The starting design was a 90-residue minibinder that lay with its second and fifth helices against the target, a PAS domain-containing protein from Alphaproteobacteria. All structures and binding outcomes described here were computed, and no affinity measurement supports them.

Target sequence: MTANTFANMRWDFDETCIPWEGGRRTYALWASKLRDEKLPGRHDFSPKDLSASVLPTIMLVDVISNPTSFTVRLAGTGIAHMMGRDPTGMDVASLRGGDVLQARFTALLDGAQPYLALDRPTPWQHEEHPTYHVLALPLARDGENIDMLMLNLHFPGAAKG

Starting design: MSFEEAVEKKMSKKHLVTFFEYVKRYLKKNGKEDSEIYQILKDKDFKKLSYKELVKIVVEIFDKGLFDEKAIEQLEWKYGIDVEYYMKNR

In silico complex, binder last:
Amino acid sequence: MTANTFANMRWDFDETCIPWEGGRRTYALWASKLRDEKLPGRHDFSPKDLSASVLPTIMLVDVISNPTSFTVRLAGTGIAHMMGRDPTGMDVASLRGGDVLQARFTALLDGAQPYLALDRPTPWQHEEHPTYHVLALPLARDGENIDMLMLNLHFPGAAKG
Amino acid sequence: MSFEEAVEKKMSKKHLVTFFEYVKRYLKKNGKEDSEIYQILKDKDFKKLSYKELVKIVVEIFDKGLFDEKAIEQLEWKYGIDVEYYMKNR
Repeated sequence: MTANTFANMRWDFDETCIPWEGGRRTYALWASKLRDEKLPGRHDFSPKDLSASVLPTIMLVDVISNPTSFTVRLAGTGIAHMMGRDPTGMDVASLRGGDVLQARFTALLDGAQPYLALDRPTPWQHEEHPTYHVLALPLARDGENIDMLMLNLHFPGAAKG
Repeated sequence: MSFEEAVEKKMSKKHLVTFFEYVKRYLKKNGKEDSEIYQILKDKDFKKLSYKELVKIVVEIFDKGLFDEKAIEQLEWKYGIDVEYYMKNR
């Protein structure tokens, strides 16, 4: 068991546990698309359903089978800014902290449920944002076999006003 | 507002360069080098083009209906341009 890899991860949470508005909105939208406890798919979501304030911190990740791996499908411009590069198209394993991300994503696939992770150390050496929060939501084209993750990140900054 | 105006409001020169490089890259990776959109993009050094020239290219691609689903997704999710709306109202 890799308990340190999963530190600060929560699997048993609701919208009220999410301390940032963008995460609460993303979670509520995702939950509204559940039908008979089947997972929503990518095509259940339009960026119009989120808002201009949420989209910069959205990341979509493709889940690839046989063997399991993860590719960044797209990352909002706020994530690209924080990372110092646009990770779109990159293998998650090649990102800084990518081994931790892959372990967390794999655990999400095994449990087939969202996770919330608070106060994760920022792997990009950012003094104004030493930690970040992430909400990770599974998507499945067929309602059952997860083929994409929708993430919303939040970067609580040092006091800026 | 027009598609061109939406691009001008929402995308900087850096955004357009990044977008074109991404589209060119995935088209090549997926064996789509013969596609009309790839042919429009293949011989350009986007960093050396002016903003106005870059906008003309993205508008040309839009006007010809050449964006595929991946390109539309990038414009909508990353840059907030409602491409579906503009396609319906052409």

On the binder's fifth helix, W77 sat in a largely hydrophobic pocket formed by the target's R42, F45, S46, P47, L50, L55, I58, L60, L74 and M150. One turn away, binder E73 formed salt bridges with target R42 and R73 and rested against L74, while binder Q74 hydrogen-bonded to the backbone of R73. Binder K78 lay against target L74 and A75 and paired with D86. Around the edges, binder Y79, D82 and Y22 met target T77, K48 and T88, respectively. Each mutant was made from the working design, the best found up to that point, and compared with it.

Relative to the starting design, the mutant with G to Q at position 80 was predicted to bind better. In the loop after the fifth helix, glycine had made no stable contact, whereas glutamine lay against target L55 at the rim of the pocket. Binder E73 lost its close packing with target R73. The new side chain may have helped by covering the rim or by restraining a flexible loop, and the mutant became the working design.

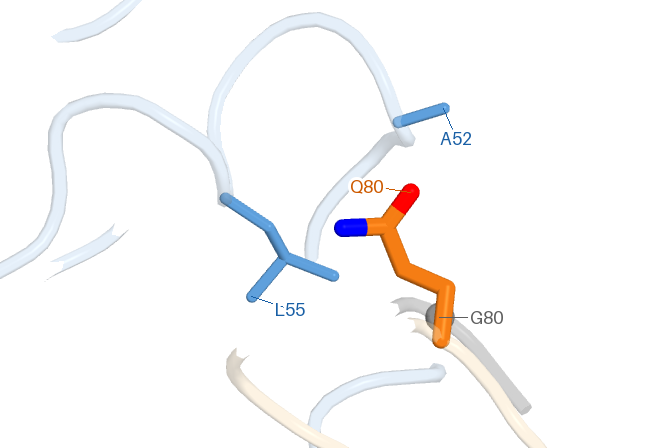
G to Q at position 80 near target A52 and L55, with the old side chain in gray, the new one in orange and the target's residues in blue. Each close-up shows one of several predicted models, with close polar atoms joined by dashes; some don't hold up in repeat predictions, and the text doesn't count them.

Benchmarked against the working design, the mutant combining Y to I at position 22 with W to E at position 77 ranked far lower for predicted binding. Isoleucine still touched target T88. Glutamate formed a salt bridge with target R42 and touched P47, but left the rest of the pocket empty. Binder K70 took over from Q74 in bonding to the backbone of target R73, and binder K78 lost a hydrogen bond to T88. The vacated pocket was the likelier cause, although the replacements were not separated here. Neither was kept.

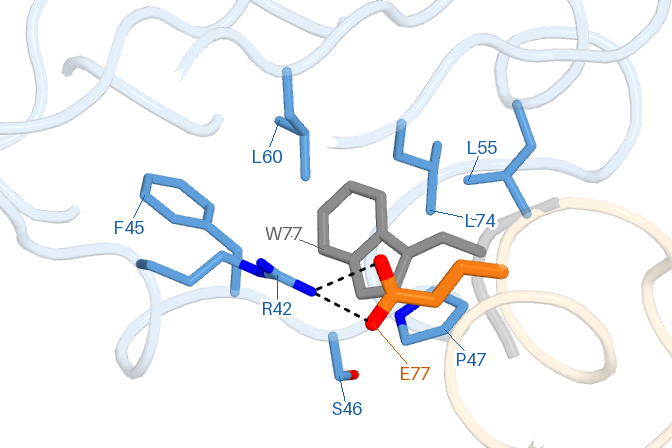
W to E at position 77, with target R42, F45, P47, L55, L60 and L74.

The modelled affinity conferred by E to T at position 73 together with Q to D at position 74 trailed that of the working design. Threonine hydrogen-bonded to target R42, but the position lost both salt bridges and its contact with L74. Aspartate only grazed target R73 and L74, without the backbone hydrogen bond that glutamine had made. A new salt bridge from binder E69 to R42 apparently did not compensate. Either shortened side chain could have been responsible, and both were discarded.

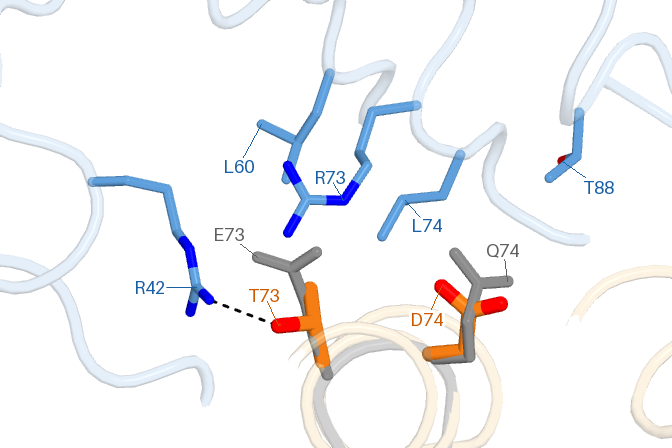
E to T at position 73 and Q to D at position 74, with target R42, R73 and L74.

The replacement of Q to D at position 80 was predicted to be roughly affinity-neutral. Aspartate only brushed target A52 and L55, so close contact with L55 could not by itself explain the earlier gain. Both residues restrict the backbone more than glycine does, which may have mattered more. The working design retained glutamine.

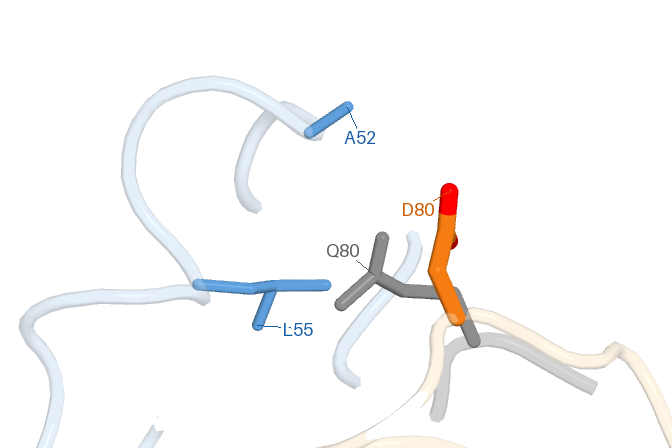
Q to D at position 80, with target A52 and L55.

Compared with the working design, W to D at position 77 produced far looser predicted binding. The mutant could not be placed reliably on the target, so no new contacts could be assigned. A small charged group covers little of the space filled by an indole ring and is costly to bury among leucines, which plausibly explained the loss. The replacement was dropped.

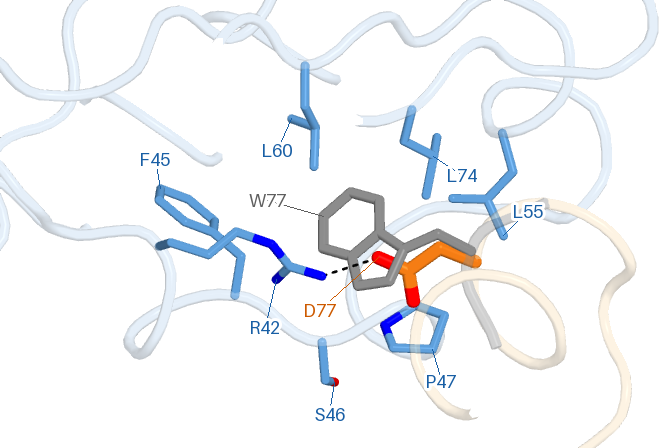
W to D at position 77, with target R42, F45, P47, L55, L60 and L74.

Relative to the working design, the mutant with K to R at position 70 was predicted to bind better. Lysine, on the fifth helix, had had no persistent partner, while arginine lay against target R73 despite their like charges. The flat guanidinium groups of two arginines can stack, and such contact may have outweighed the repulsion. R70 was carried forward alongside Q80.

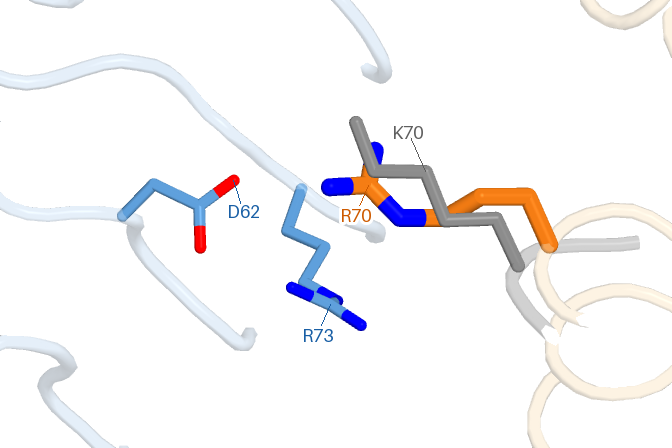
K to R at position 70, with target D62 and R73.

The mutant carrying E to K at position 73 and W to F at position 77 ranked far below the working design for predicted binding. Its position on the target was too uncertain for contacts to be read. Lysine would bring a positive charge to the site between target R42 and R73, and phenylalanine would fill less of the pocket than tryptophan. Their shares of the loss could not be distinguished, and neither was retained.

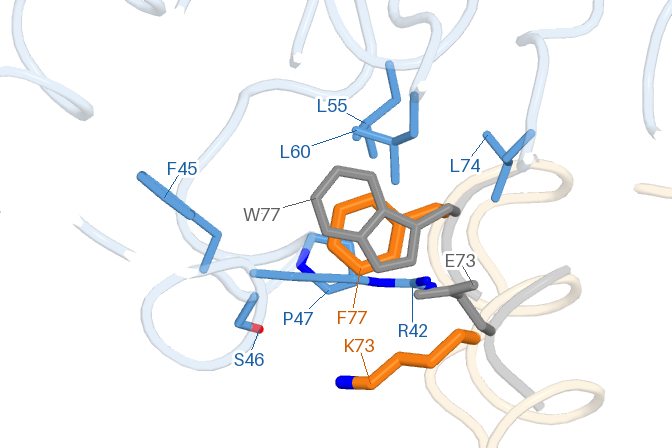
W to F at position 77 and E to K at position 73, with target R42, F45, P47, L55, L60 and L74.

The computed affinity conferred by E to Y at position 73 fell far short of that of the working design. Tyrosine rested against target R42 but gave up both salt bridges and the contacts with R73 and L74. Binder K78 also lost contact with L74. A bulky, neutral ring seemed a poor substitute for a carboxylate between two arginines, and glutamate stayed.

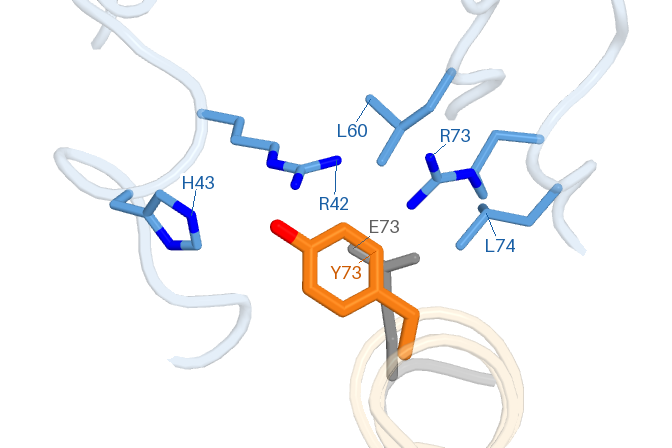
E to Y at position 73, with target R42, R73 and L74.

The pairing of R to E at position 70 with Q to G at position 80 was predicted to be strongly affinity-reducing. Glutamate scarcely reached target R73, despite their opposite charges, and glycine gave up the contact with L55. Binder D82 gained close contact with target K48. Because both earlier gains were removed together, the loss could not be assigned to one position. The working design was unchanged.

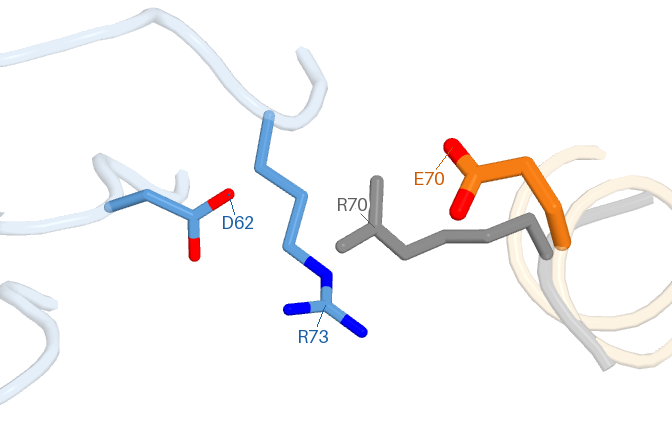
R to E at position 70, with target D62 and R73.

Compared with the working design, H to Y at position 15 together with V to L at position 23 produced tighter predicted binding. Both positions lay on the second helix. Histidine had only skimmed target T77, whereas the larger tyrosine ring settled against it. Neither valine nor leucine at position 23 made a lasting target contact, and binder Q80 gained a hydrogen bond to the backbone of target A52. Tyrosine offered the more visible explanation, but leucine could have acted within the binder's own fold. Both replacements entered the working design.

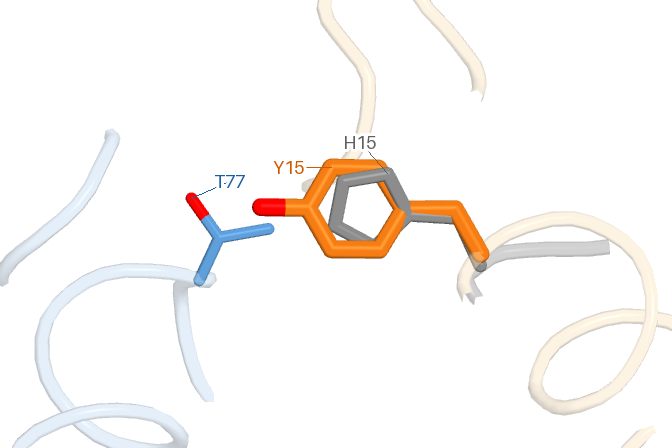
H to Y at position 15, with target T77.

Relative to this working design, the mutant combining E to D at position 73 with Y to W at position 79 was expected to bind far worse. Aspartate kept both salt bridges but lost glutamate's close packing with target R42, R73 and L74. Tryptophan touched target T77 as tyrosine had, and binder R70 gained a salt bridge with D62. However, binder Y15 lost T77, T18 lost D86, and Q80 lost its bond to A52. The shorter acid or the larger ring may have shifted the interface, and preserving the charges was not enough. Both replacements were rejected.

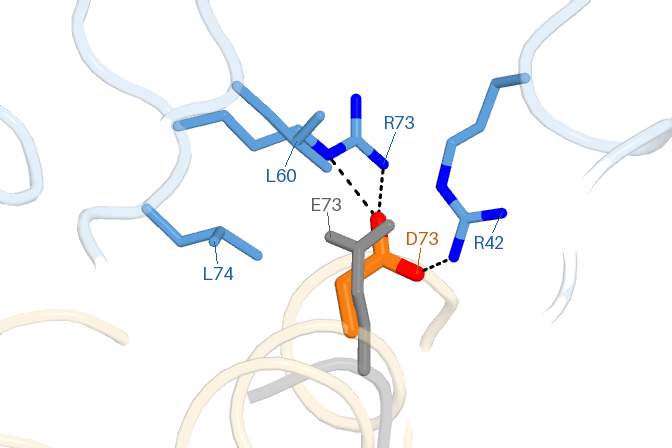
E to D at position 73, with target R42, R73 and L74.

Benchmarked against the working design, the E to Q mutant at position 73 ranked lower for predicted binding. Glutamine, nearly the same shape as glutamate but uncharged, stayed against target R73 and L74 and hydrogen-bonded to R73. Both salt bridges disappeared, and binder W77 lost contact with target R42 and L55, although binder E69 paired with R42. This suggested that the charge itself contributed, while the milder loss than with tyrosine suggested that shape did too. Glutamate was retained.

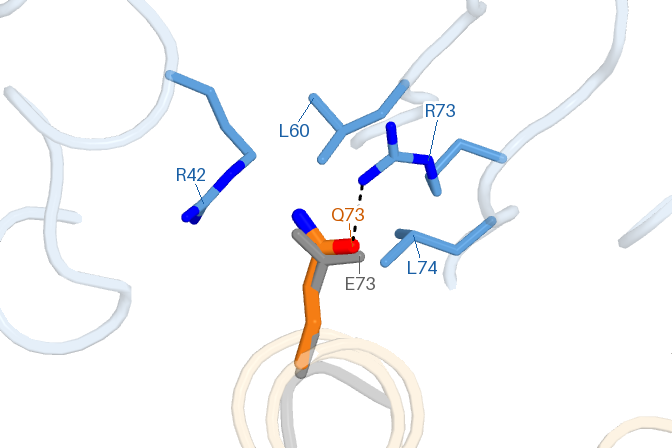
E to Q at position 73, with target R42, R73 and L74.

The expected affinity conferred by Q to G at position 80 trailed that of the working design. The reversion removed the contacts with target A52 and L55 and the hydrogen bond to the A52 backbone. It agreed with the first mutant and, given that aspartate had been tolerated, suggested that avoiding glycine mattered more than any single contact. Q80 remained.

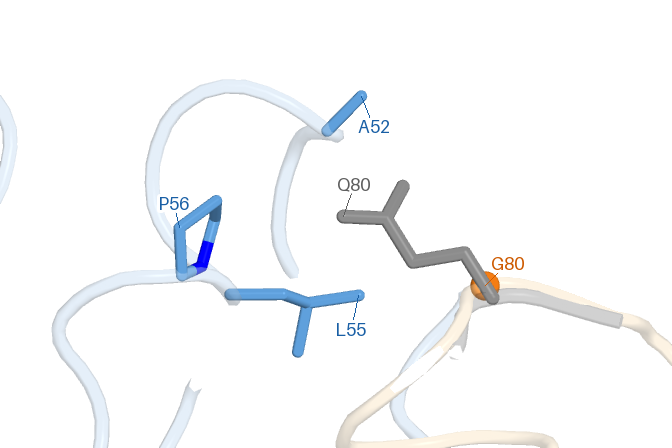
Q to G at position 80, with target A52, L55 and P56.

The replacement of Y to F at position 15 was computed to be about affinity-neutral. Phenylalanine lay against target T77 as tyrosine had, implying that the hydroxyl was dispensable. The bond from binder Q80 to the backbone of target A52 was lost at no evident cost. The working design kept tyrosine.

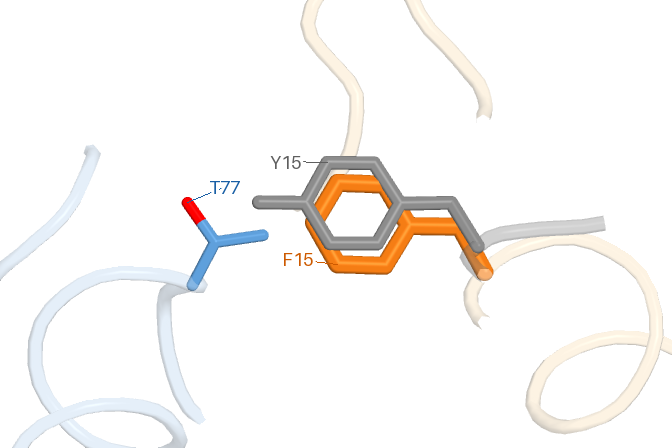
Y to F at position 15, with target T77.

Compared with the working design, Y to V at position 22 produced roughly equivalent predicted binding. Valine kept the contact with target T88 but not G89. Binder K78 gained a hydrogen bond to T88, while binder Q74, K78 and Q80 lost theirs to the backbone of target R73, A75 and A52, respectively. The contacts did not explain why these losses cost so little. The tolerance of a smaller residue here pointed further to position 77 as the source of the loss in the earlier double mutant with isoleucine. Valine was not adopted.

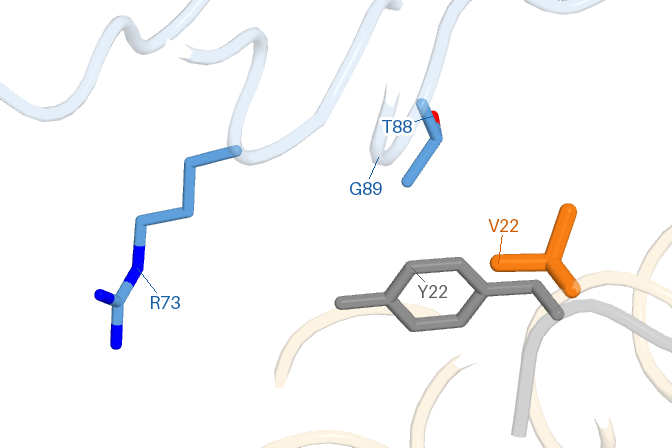
Y to V at position 22, with target R73, T88 and G89.

Relative to the working design, the mutant with E to N at position 76 was predicted to bind about the same. Glutamate, on the fifth helix, had been only marginally in contact with target P47 and L55, and asparagine just grazed P47. The position appeared too peripheral for the lost charge to matter, and it was left as glutamate.

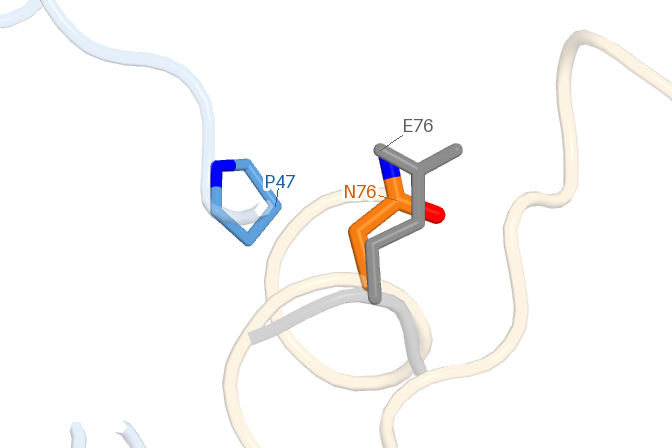
E to N at position 76, with target P47.

The best design overall carried H to Y at position 15, V to L at position 23, K to R at position 70 and G to Q at position 80. It was predicted to bind far better than the starting design, and its interface was modelled with confidence.

Final design: MSFEEAVEKKMSKKYLVTFFEYLKRYLKKNGKEDSEIYQILKDKDFKKLSYKELVKIVVEIFDKGLFDERAIEQLEWKYQIDVEYYMKNR

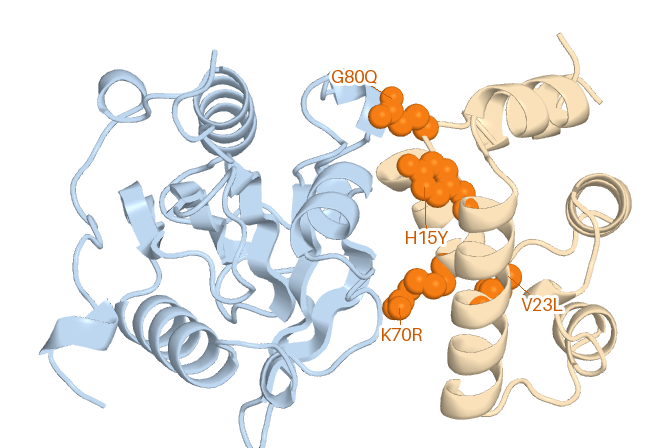
The whole final complex, with the target in pale blue, the binder in pale orange and the side chains that differ from the start as orange spheres.

The predictions favored a binder built around W77 and E73. Position 77 called for a large hydrophobic side chain in the pocket lined by target F45, P47, L55, L60 and L74, and acidic residues there were strongly disfavored. Position 73 called for glutamate, with the charge to pair with target R42 and R73 and the length to reach L74. Glutamine and tyrosine each fared worse there, as did every double mutant that altered it, and no mutant that changed either central residue matched the working design.

Around this core, the predictions favored arginine at binder position 70 against target R73, and glutamine or aspartate rather than glycine at position 80 beside target L55. An aromatic ring at position 15 against target T77 was also favored, although its benefit was never separated from that of L23. Positions 22 and 76 tolerated the smaller residues tried singly. Binder Q74, K78, Y79 and D82 kept polar or packing contacts in the final design, but none was tested alone, so their individual contributions remained unknown.